# Tuning a minibinder against translation initiation factor 6

The target was translation initiation factor 6 from Saccharolobus islandicus: MNLQRLSIFGTDNIGVYIYTNNKYTVVPRGLDSETKENIVQILGTELIEAEISRSFLLGIFISGNDNGILLPKSTIDDEFRFLKENLRDCRVEVLNSKVTALGNTILTNNKAALIYPEFNDIEEKIIKETLGVEEIRRGKIAQMITVGSVGVVTNKGGLVHVDTSEKELKELEKLFGVKIDIGTVNFGSVFIRSGLVANDKGTLVGASTTGPEILRIQKALGE

The starting minibinder had 63 residues: MDYKNMTVDQLYEIIRKVKDKEKIRKIIKSHGDLRYILHVLIQIFPVEDEETFEVLQELLEEI

Predicted complex (target, then binder):
């Protein structure tokens, strides 16, 4: 199993700072060479160093899948141009929306997206087209409107907030087309994305993630 | 007010009503577990509240 524990900037909340899909991993500047090498080896992608809105909170601001990546309205023109030039194998689009925490509000794989309930119809259509997904749905996970903060889905599996009901899990599995389990990261945190950065090739978990939590993650995301 | 003993939801409701960045900063800093509260708060905001989100980002850069 290609999985490693990680801590960056003195925190186990790695998914706040890192965005990944199966083609690219985007990280903040200031990581040491060994950390960057480990990320590349585990996730198996090209590594791009960037900022969004002059911020290193890349997991908060970026959402996407292998077809397309969405950037918030607050993205600076130079940041957008840099990413568009470096992420050549997918769409890179700015979403003109007041909703700027796109990583918190969009949960997606290549098949489907679940999005924050208060995106409007125009925003939903643009998200669907950019991500190239078959289905898109507004909703919550375990009463949380920030669906991207409390879940991670790949094209092999997913893990979501521990309080997600059996009925909700079945609906999520149907939507995303993969098995989805409940769990925690970082020694009991329900904010799955903060302690879990994964694509179809590999998995990074926050450094305080326990053995039992890792076992659940491995089962949820594949063998 | 005793911000230290408030839940994350209670703190969020107070913060989103305040428009003054320096007041927001004081409220968050008084919580007592700054690293924890910042990482929780930054994950529950879907919409840019310019004053609040800027304070959260600034404080995260300081720690």
């Amino acid at each position: 199993m290609n999985l490693q524990r990680l801590s960056i900037f003195g925190t186990d909340n790695i998914g706040v700072y890192i965005y990944t899909n199966n083609k690219y991993t985007v990280v903040p500047r200031g990581l040491d060479s060994e950390t960057k090498e480990n990320i590349v080896q585990i996730l198996g992608t090209e590594l791009i160093e960037a900022e969004i809105s002059r911020s290193f909170l890349l997991g908060i601001f970026i959402s996407g899948n292998d077809n397309g990546i969405l950037l918030p309205k607050s993205t600076i023109d130079d940041e957008f141009r840099f990413l568009k030039e470096n992420l050549r194998d997918c769409r890179v689009e700015v979403l003109n929306s007041k909703v700027t925490a796109l990583g918190n509000t969009i949960l997606t794989n290549n098949k489907a997206a679940l999005i924050y309930p208060e995106f409007n119809d125009i925003e939903e259509k643009i998200i669907k087209e950019t991500l190239g997904v078959e289905e898109i749905r507004r909703g919550k996970i375990a009463q949380m409107i920030t669906v991207g903060s409390v879940g991670v889905v790949t094209n092999k599996g997913g893990l979501v907030h521990v309080d997600t009901s059996e009925k909700e899990l079945k609906e999520l599995e149907k939507l995303f087309g993969v098995k989805i389990d409940i769990g925690t990261v970082n020694f009991g945190s329900v904010f799955i994305r903060s302690g879990l950065v994964a694509n179809d090739k590999g998995t990074l978990v926050g450094a305080s993630t326990t053995g039992p939590e890792i076992l659940r993650i491995q089962k949820a995301l594949g063998e | 007010m005793d911000y230290k003993n408030m839940t994350v939801d209670q703190l969020y409701e107070i913060i989103r009503k305040v428009k003054d960045k320096e007041k927001i900063r004081k409220i968050i800093k008084s919580h007592g577990d700054l690293r924890y509260i910042l990482h929780v708060l930054i994950q529950i905001f879907p919409v840019e509240d310019e004053e609040t989100f800027e304070v959260l980002q600034e404080l995260l850069e300081e720690i």

The binder's third helix lay against the target's V16, Y17, L57, I60 and F191. The following loop reached target N104 and Y116, and helix 4 covered a hydrophobic patch around target L57 and F61. All structures and outcomes here were computed, not measured, and real binding may differ.

Each mutant was compared with the reference, the best design up to that point.

## I44Q + P46Y

Binder I44, ending helix 3, touched target F191, and loop residue P46 touched target Y116. The calculation strongly disfavored the pair. No reliable pose emerged, so neither replacement could be singled out.

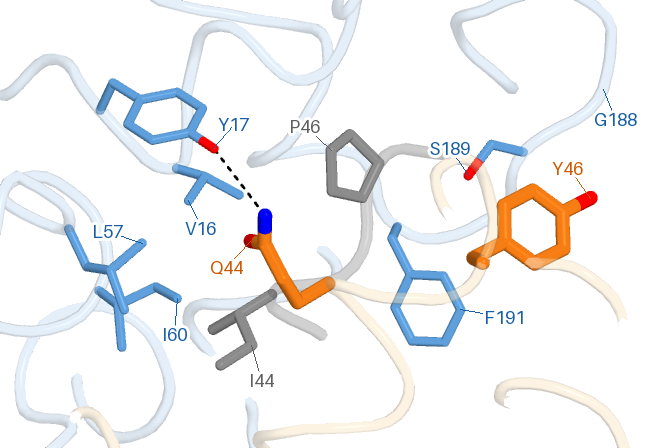
I44Q + P46Y near target L57, I60 and F191, old binder overlaid on the new pose, with old side chains gray, new ones orange and target residues blue. Throughout, dashed lines are the polar contacts of just the one model drawn; the text goes by what most predictions agree on, which may be fewer bonds.

## H39I

In helix 3, binder H39 contacted target T11, N13 and V16 and hydrogen-bonded to Y17. Isoleucine was predicted to be neutral. It retained only N13, but new packing elsewhere, including binder R35 against target T11, may have compensated.

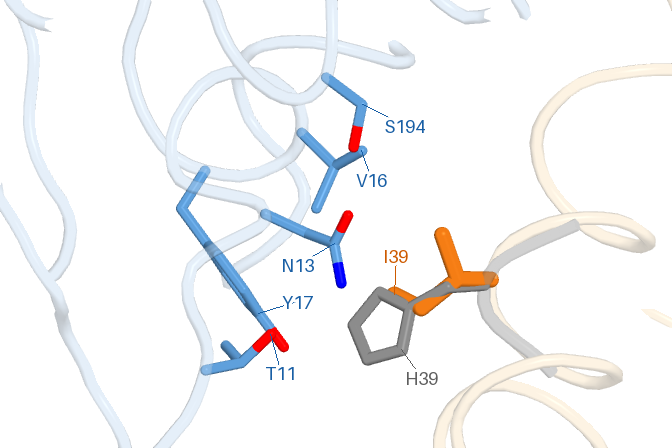
H39I beside target T11, N13, V16 and Y17.

## I42R + P46V

Binder I42, in helix 3, rested on target L57 and I60, and P46 on target Y116. By the model, this mutant was far less likely to bind. It could not be placed with confidence. A charge would plausibly suit that hydrophobic patch poorly, though arginine was never tested alone.

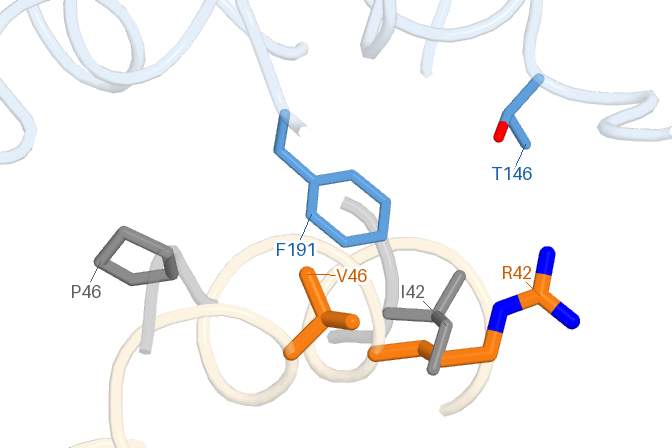
I42R + P46V near target T146 and F191, old binder overlaid on the new pose.

## H39T

Threonine replaced the binder histidine that bonded to target Y17. It was predicted to impair binding. T39 touched target N13 and V16 but lost T11 and Y17, while binder P46 left target Y116. Since isoleucine had lost the Y17 bond harmlessly, that loss alone seemed an insufficient explanation.

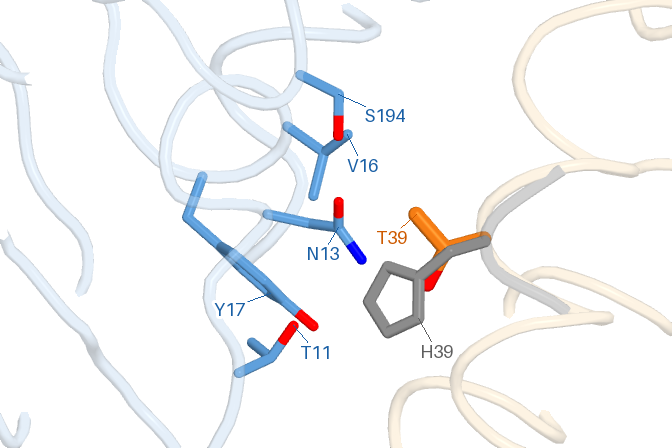
H39T beside target T11, N13, V16 and Y17.

## E48Q + E61A

Binder loop residue E48 grazed target K98, and E61 in helix 4 touched target F56. The calculation slightly favored this mutant, which became the reference. Q48 hydrogen-bonded to target S53, S74 and T100 and lay against F61, whereas A61 made no lasting contact. Better loop anchoring may have helped, but the replacements were not separated.

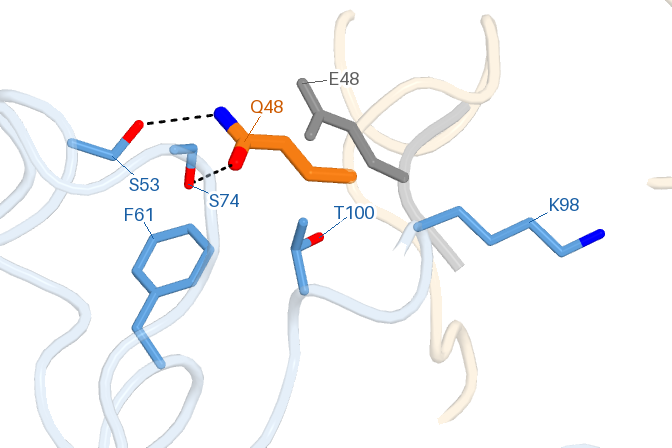
E48Q among target S53, F61, S74, K98 and T100.

## Q43H + P46F

Binder Q43, in helix 3, touched target V16 and F191 and bonded to R193 and S194. The backbone of P46 paired with that of target T100 and A101. These replacements were expected to reduce affinity sharply. Without a dependable pose, the cause remained unclear.

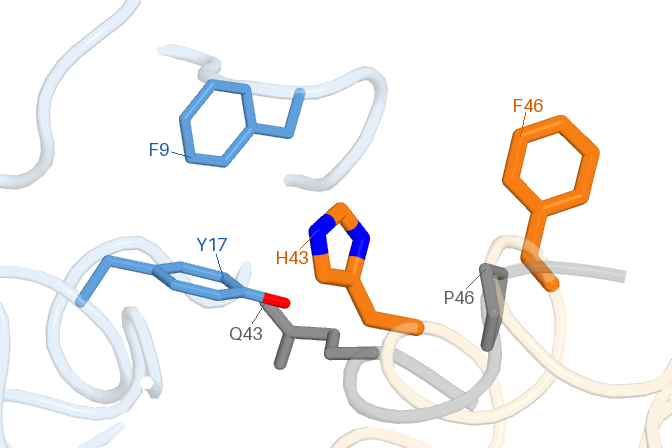
Q43H + P46F near target F9 and Y17, old binder overlaid on the new pose.

## H39Y + I44K + Q48E

Binder H39 bonded to target Y17, I44 touched target F191, and Q48 bonded to target S53 and S74. The combination was predicted to improve binding and was carried forward. Y39 preserved the histidine's contacts, K44 still met F191, and the restored E48 lay on target K98 and V99, bonding to Y116. The comparison could not apportion credit among them.

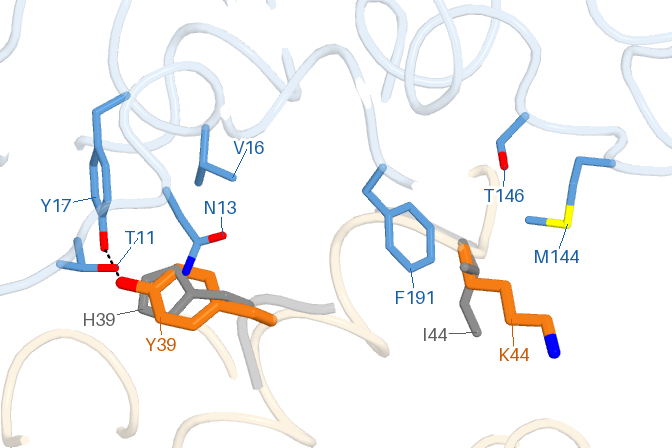
H39Y + I44K with target V16, Y17, M144 and F191.

## F45Q

Binder loop residue F45 reached target N104 through a backbone hydrogen bond. The calculation neither favored nor disfavored glutamine, and phenylalanine stayed. The bond survived, suggesting that the main chain mattered more here than the ring.

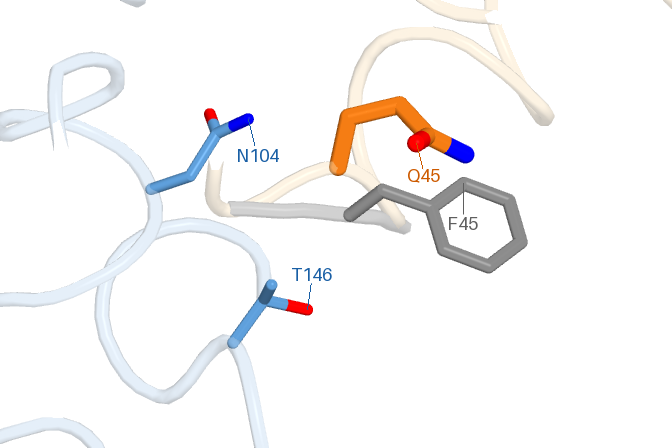
F45Q beside target N104 and T146.

## Y39H + E48Q + F53S

Binder Y39 lay against target T11, N13, V16 and Y17, E48 against target K98 and V99, and F53, in helix 4, against target I60 and F61. The mutant was predicted to be highly deleterious. Hydrogen bonds to target Y17 and Y116 persisted, but most of that packing vanished. Serine was probably too small and polar for the hydrophobic patch, although any of the replacements could have contributed.

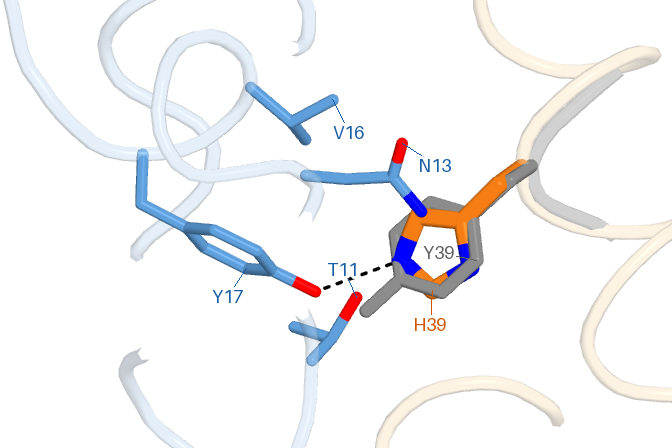
Y39H beside target T11, N13, V16 and Y17.

## P46Y + D49E

In the binder loop, P46 touched target Y116 and paired with the T100 and A101 backbone, while D49 had no stable partner. The pair was expected to reduce affinity. Y46 reached target I145 and T146 but lost the A101 bond, and E49 stayed unengaged. The extra packing apparently did not offset a disturbed loop.

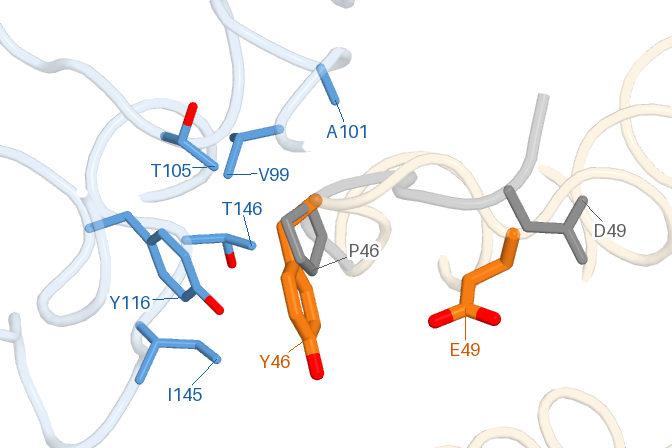
P46Y + D49E with target A101, Y116, I145 and T146.

## Q43M

Binder Q43 still touched target V16 and F191 but no longer bonded to R193 or S194. Methionine was predicted to be slightly beneficial and joined the reference. It kept that packing and added target S194. A flexible nonpolar side chain may have suited these partly hydrophobic surroundings better than an amide lacking target partners.

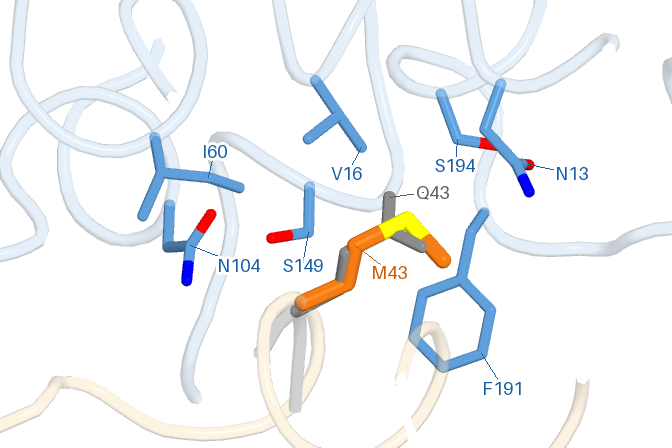
Q43M among target V16, S149, F191 and S194.

## P46Y + D49E on the M43 reference

Binder P46 now bonded to target A101 and touched Y116, with D49 still free of the target. The calculation again disfavored the pair. Y46 paired with both T100 and A101 this time, so the earlier missing bond could not explain both results. Proline's rigidity may have mattered, though an effect of E49 was not excluded.

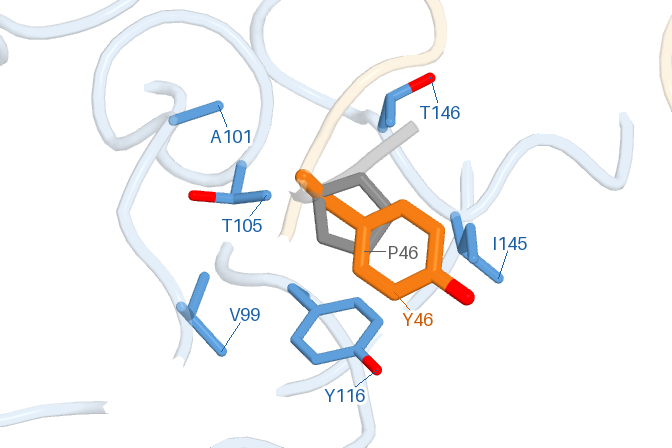
P46Y with target A101, Y116, I145 and T146.

## Q10E + Q57K

Binder Q10, in helix 1, had no regular target contact, while Q57 in helix 4 bonded to target S55 and touched L57. Affinity was expected to remain about the same, and the reference stood. E10 remained unengaged, and K57 bonded to target S53 and lay along S55, L57 and F61, perhaps an even exchange.

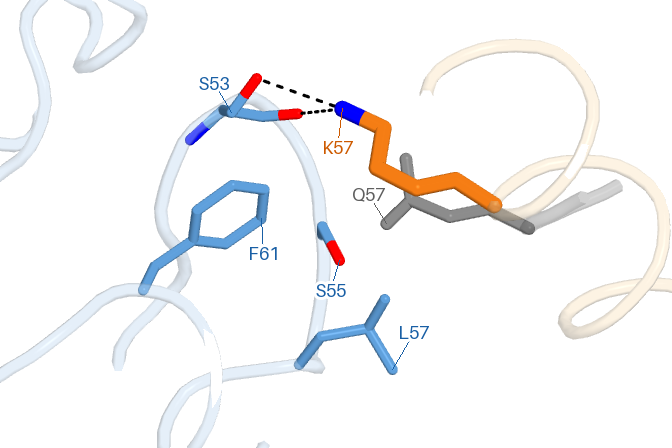
Q57K beside target S53, S55, L57 and F61.

## V47H

Binder loop residue V47 touched target A101 and bonded through its backbone to T100. Histidine was expected to enhance affinity and was retained. It had the same partners, so its own contacts did not explain the gain. New packing of binder I42, E48 and Q57 on target I60, Y116 and F61, respectively, hinted at better overall seating.

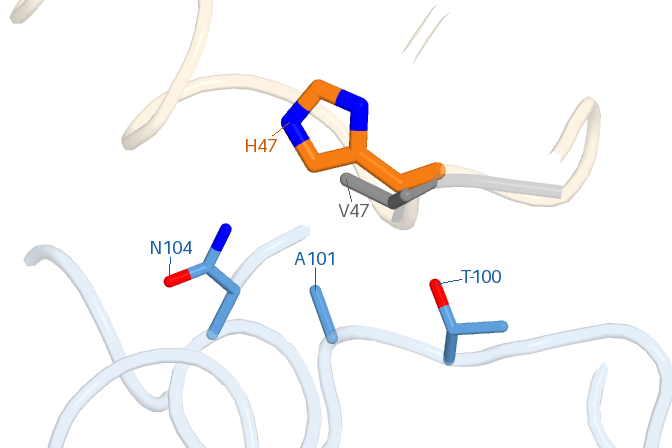
V47H beside target T100, A101 and N104.

## P46Y + L60I

Binder P46 engaged target T100, A101 and Y116, while L60 in helix 4 only brushed target Y17 and L57. This pair was predicted to impair binding severely. The model found no trustworthy arrangement. Every mutant lacking P46 had fared badly, which implicated the proline without isolating it.

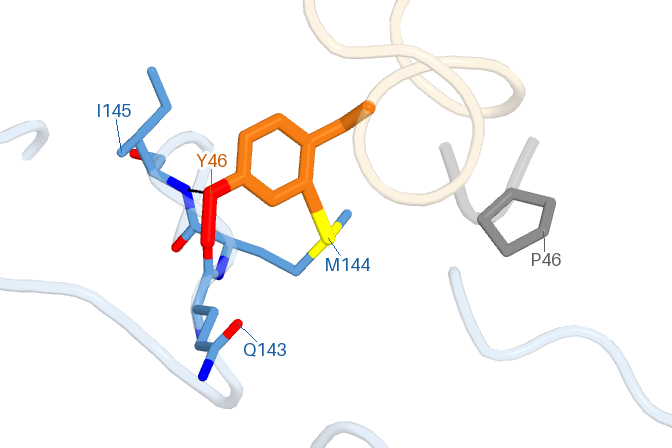
P46Y near target Q143, M144 and I145, old binder overlaid on the new pose.

## K44I

Binder K44 lay against target M144 and F191, its backbone bonded to T146. Restoring isoleucine made the design much less likely to bind, by the model. I44 kept only F191, and binder R35 lost its bonds to the target backbone at F9 and G10. Lysine's long, unbranched chain probably spanned this surface better, suggesting that it had contributed to the triple mutant's gain.

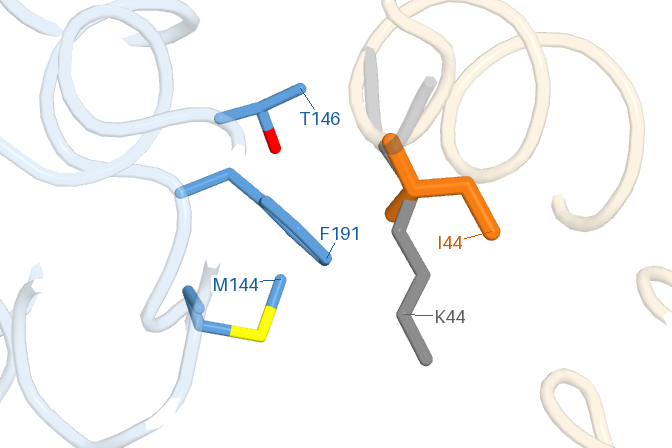
K44I beside target M144, T146 and F191.

## What the predictions favored

The best design carried H39Y + Q43M + I44K + V47H + E61A. It had a confidently modelled interface and was strongly favored over the start.

Its sequence was: MDYKNMTVDQLYEIIRKVKDKEKIRKIIKSHGDLRYILYVLIMKFPHEDEETFEVLQELLAEI

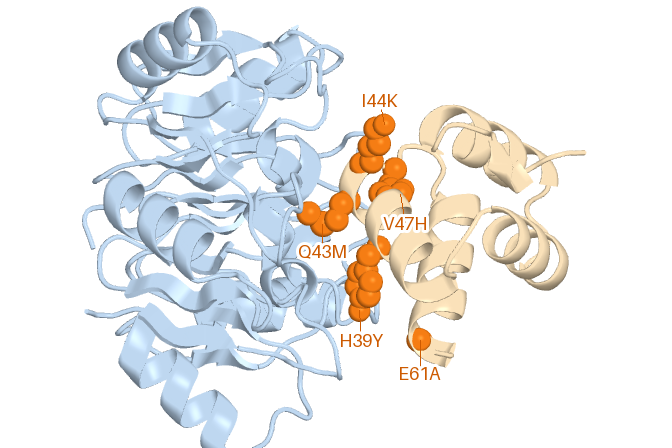
The final complex, target pale blue and binder pale orange, with side chains that differ from the start as orange spheres.

In binder helix 3, the predictions favored hydrophobic I42 against target L57 and I60, methionine (slightly) at 43 against target V16 and F191, and lysine over isoleucine at 44. Position 39 accommodated an aromatic ring beside target Y17. In the loop, they favored P46 and H47 along target T100 and A101, while position 45 tolerated glutamine. In helix 4, aromatic F53 covered target I60 and F61.

The clearest binder replacements to avoid were threonine at 39 and isoleucine at 44. Charge at 42, serine at 53 and loss of P46 also looked risky, although each was disfavored only alongside other replacements.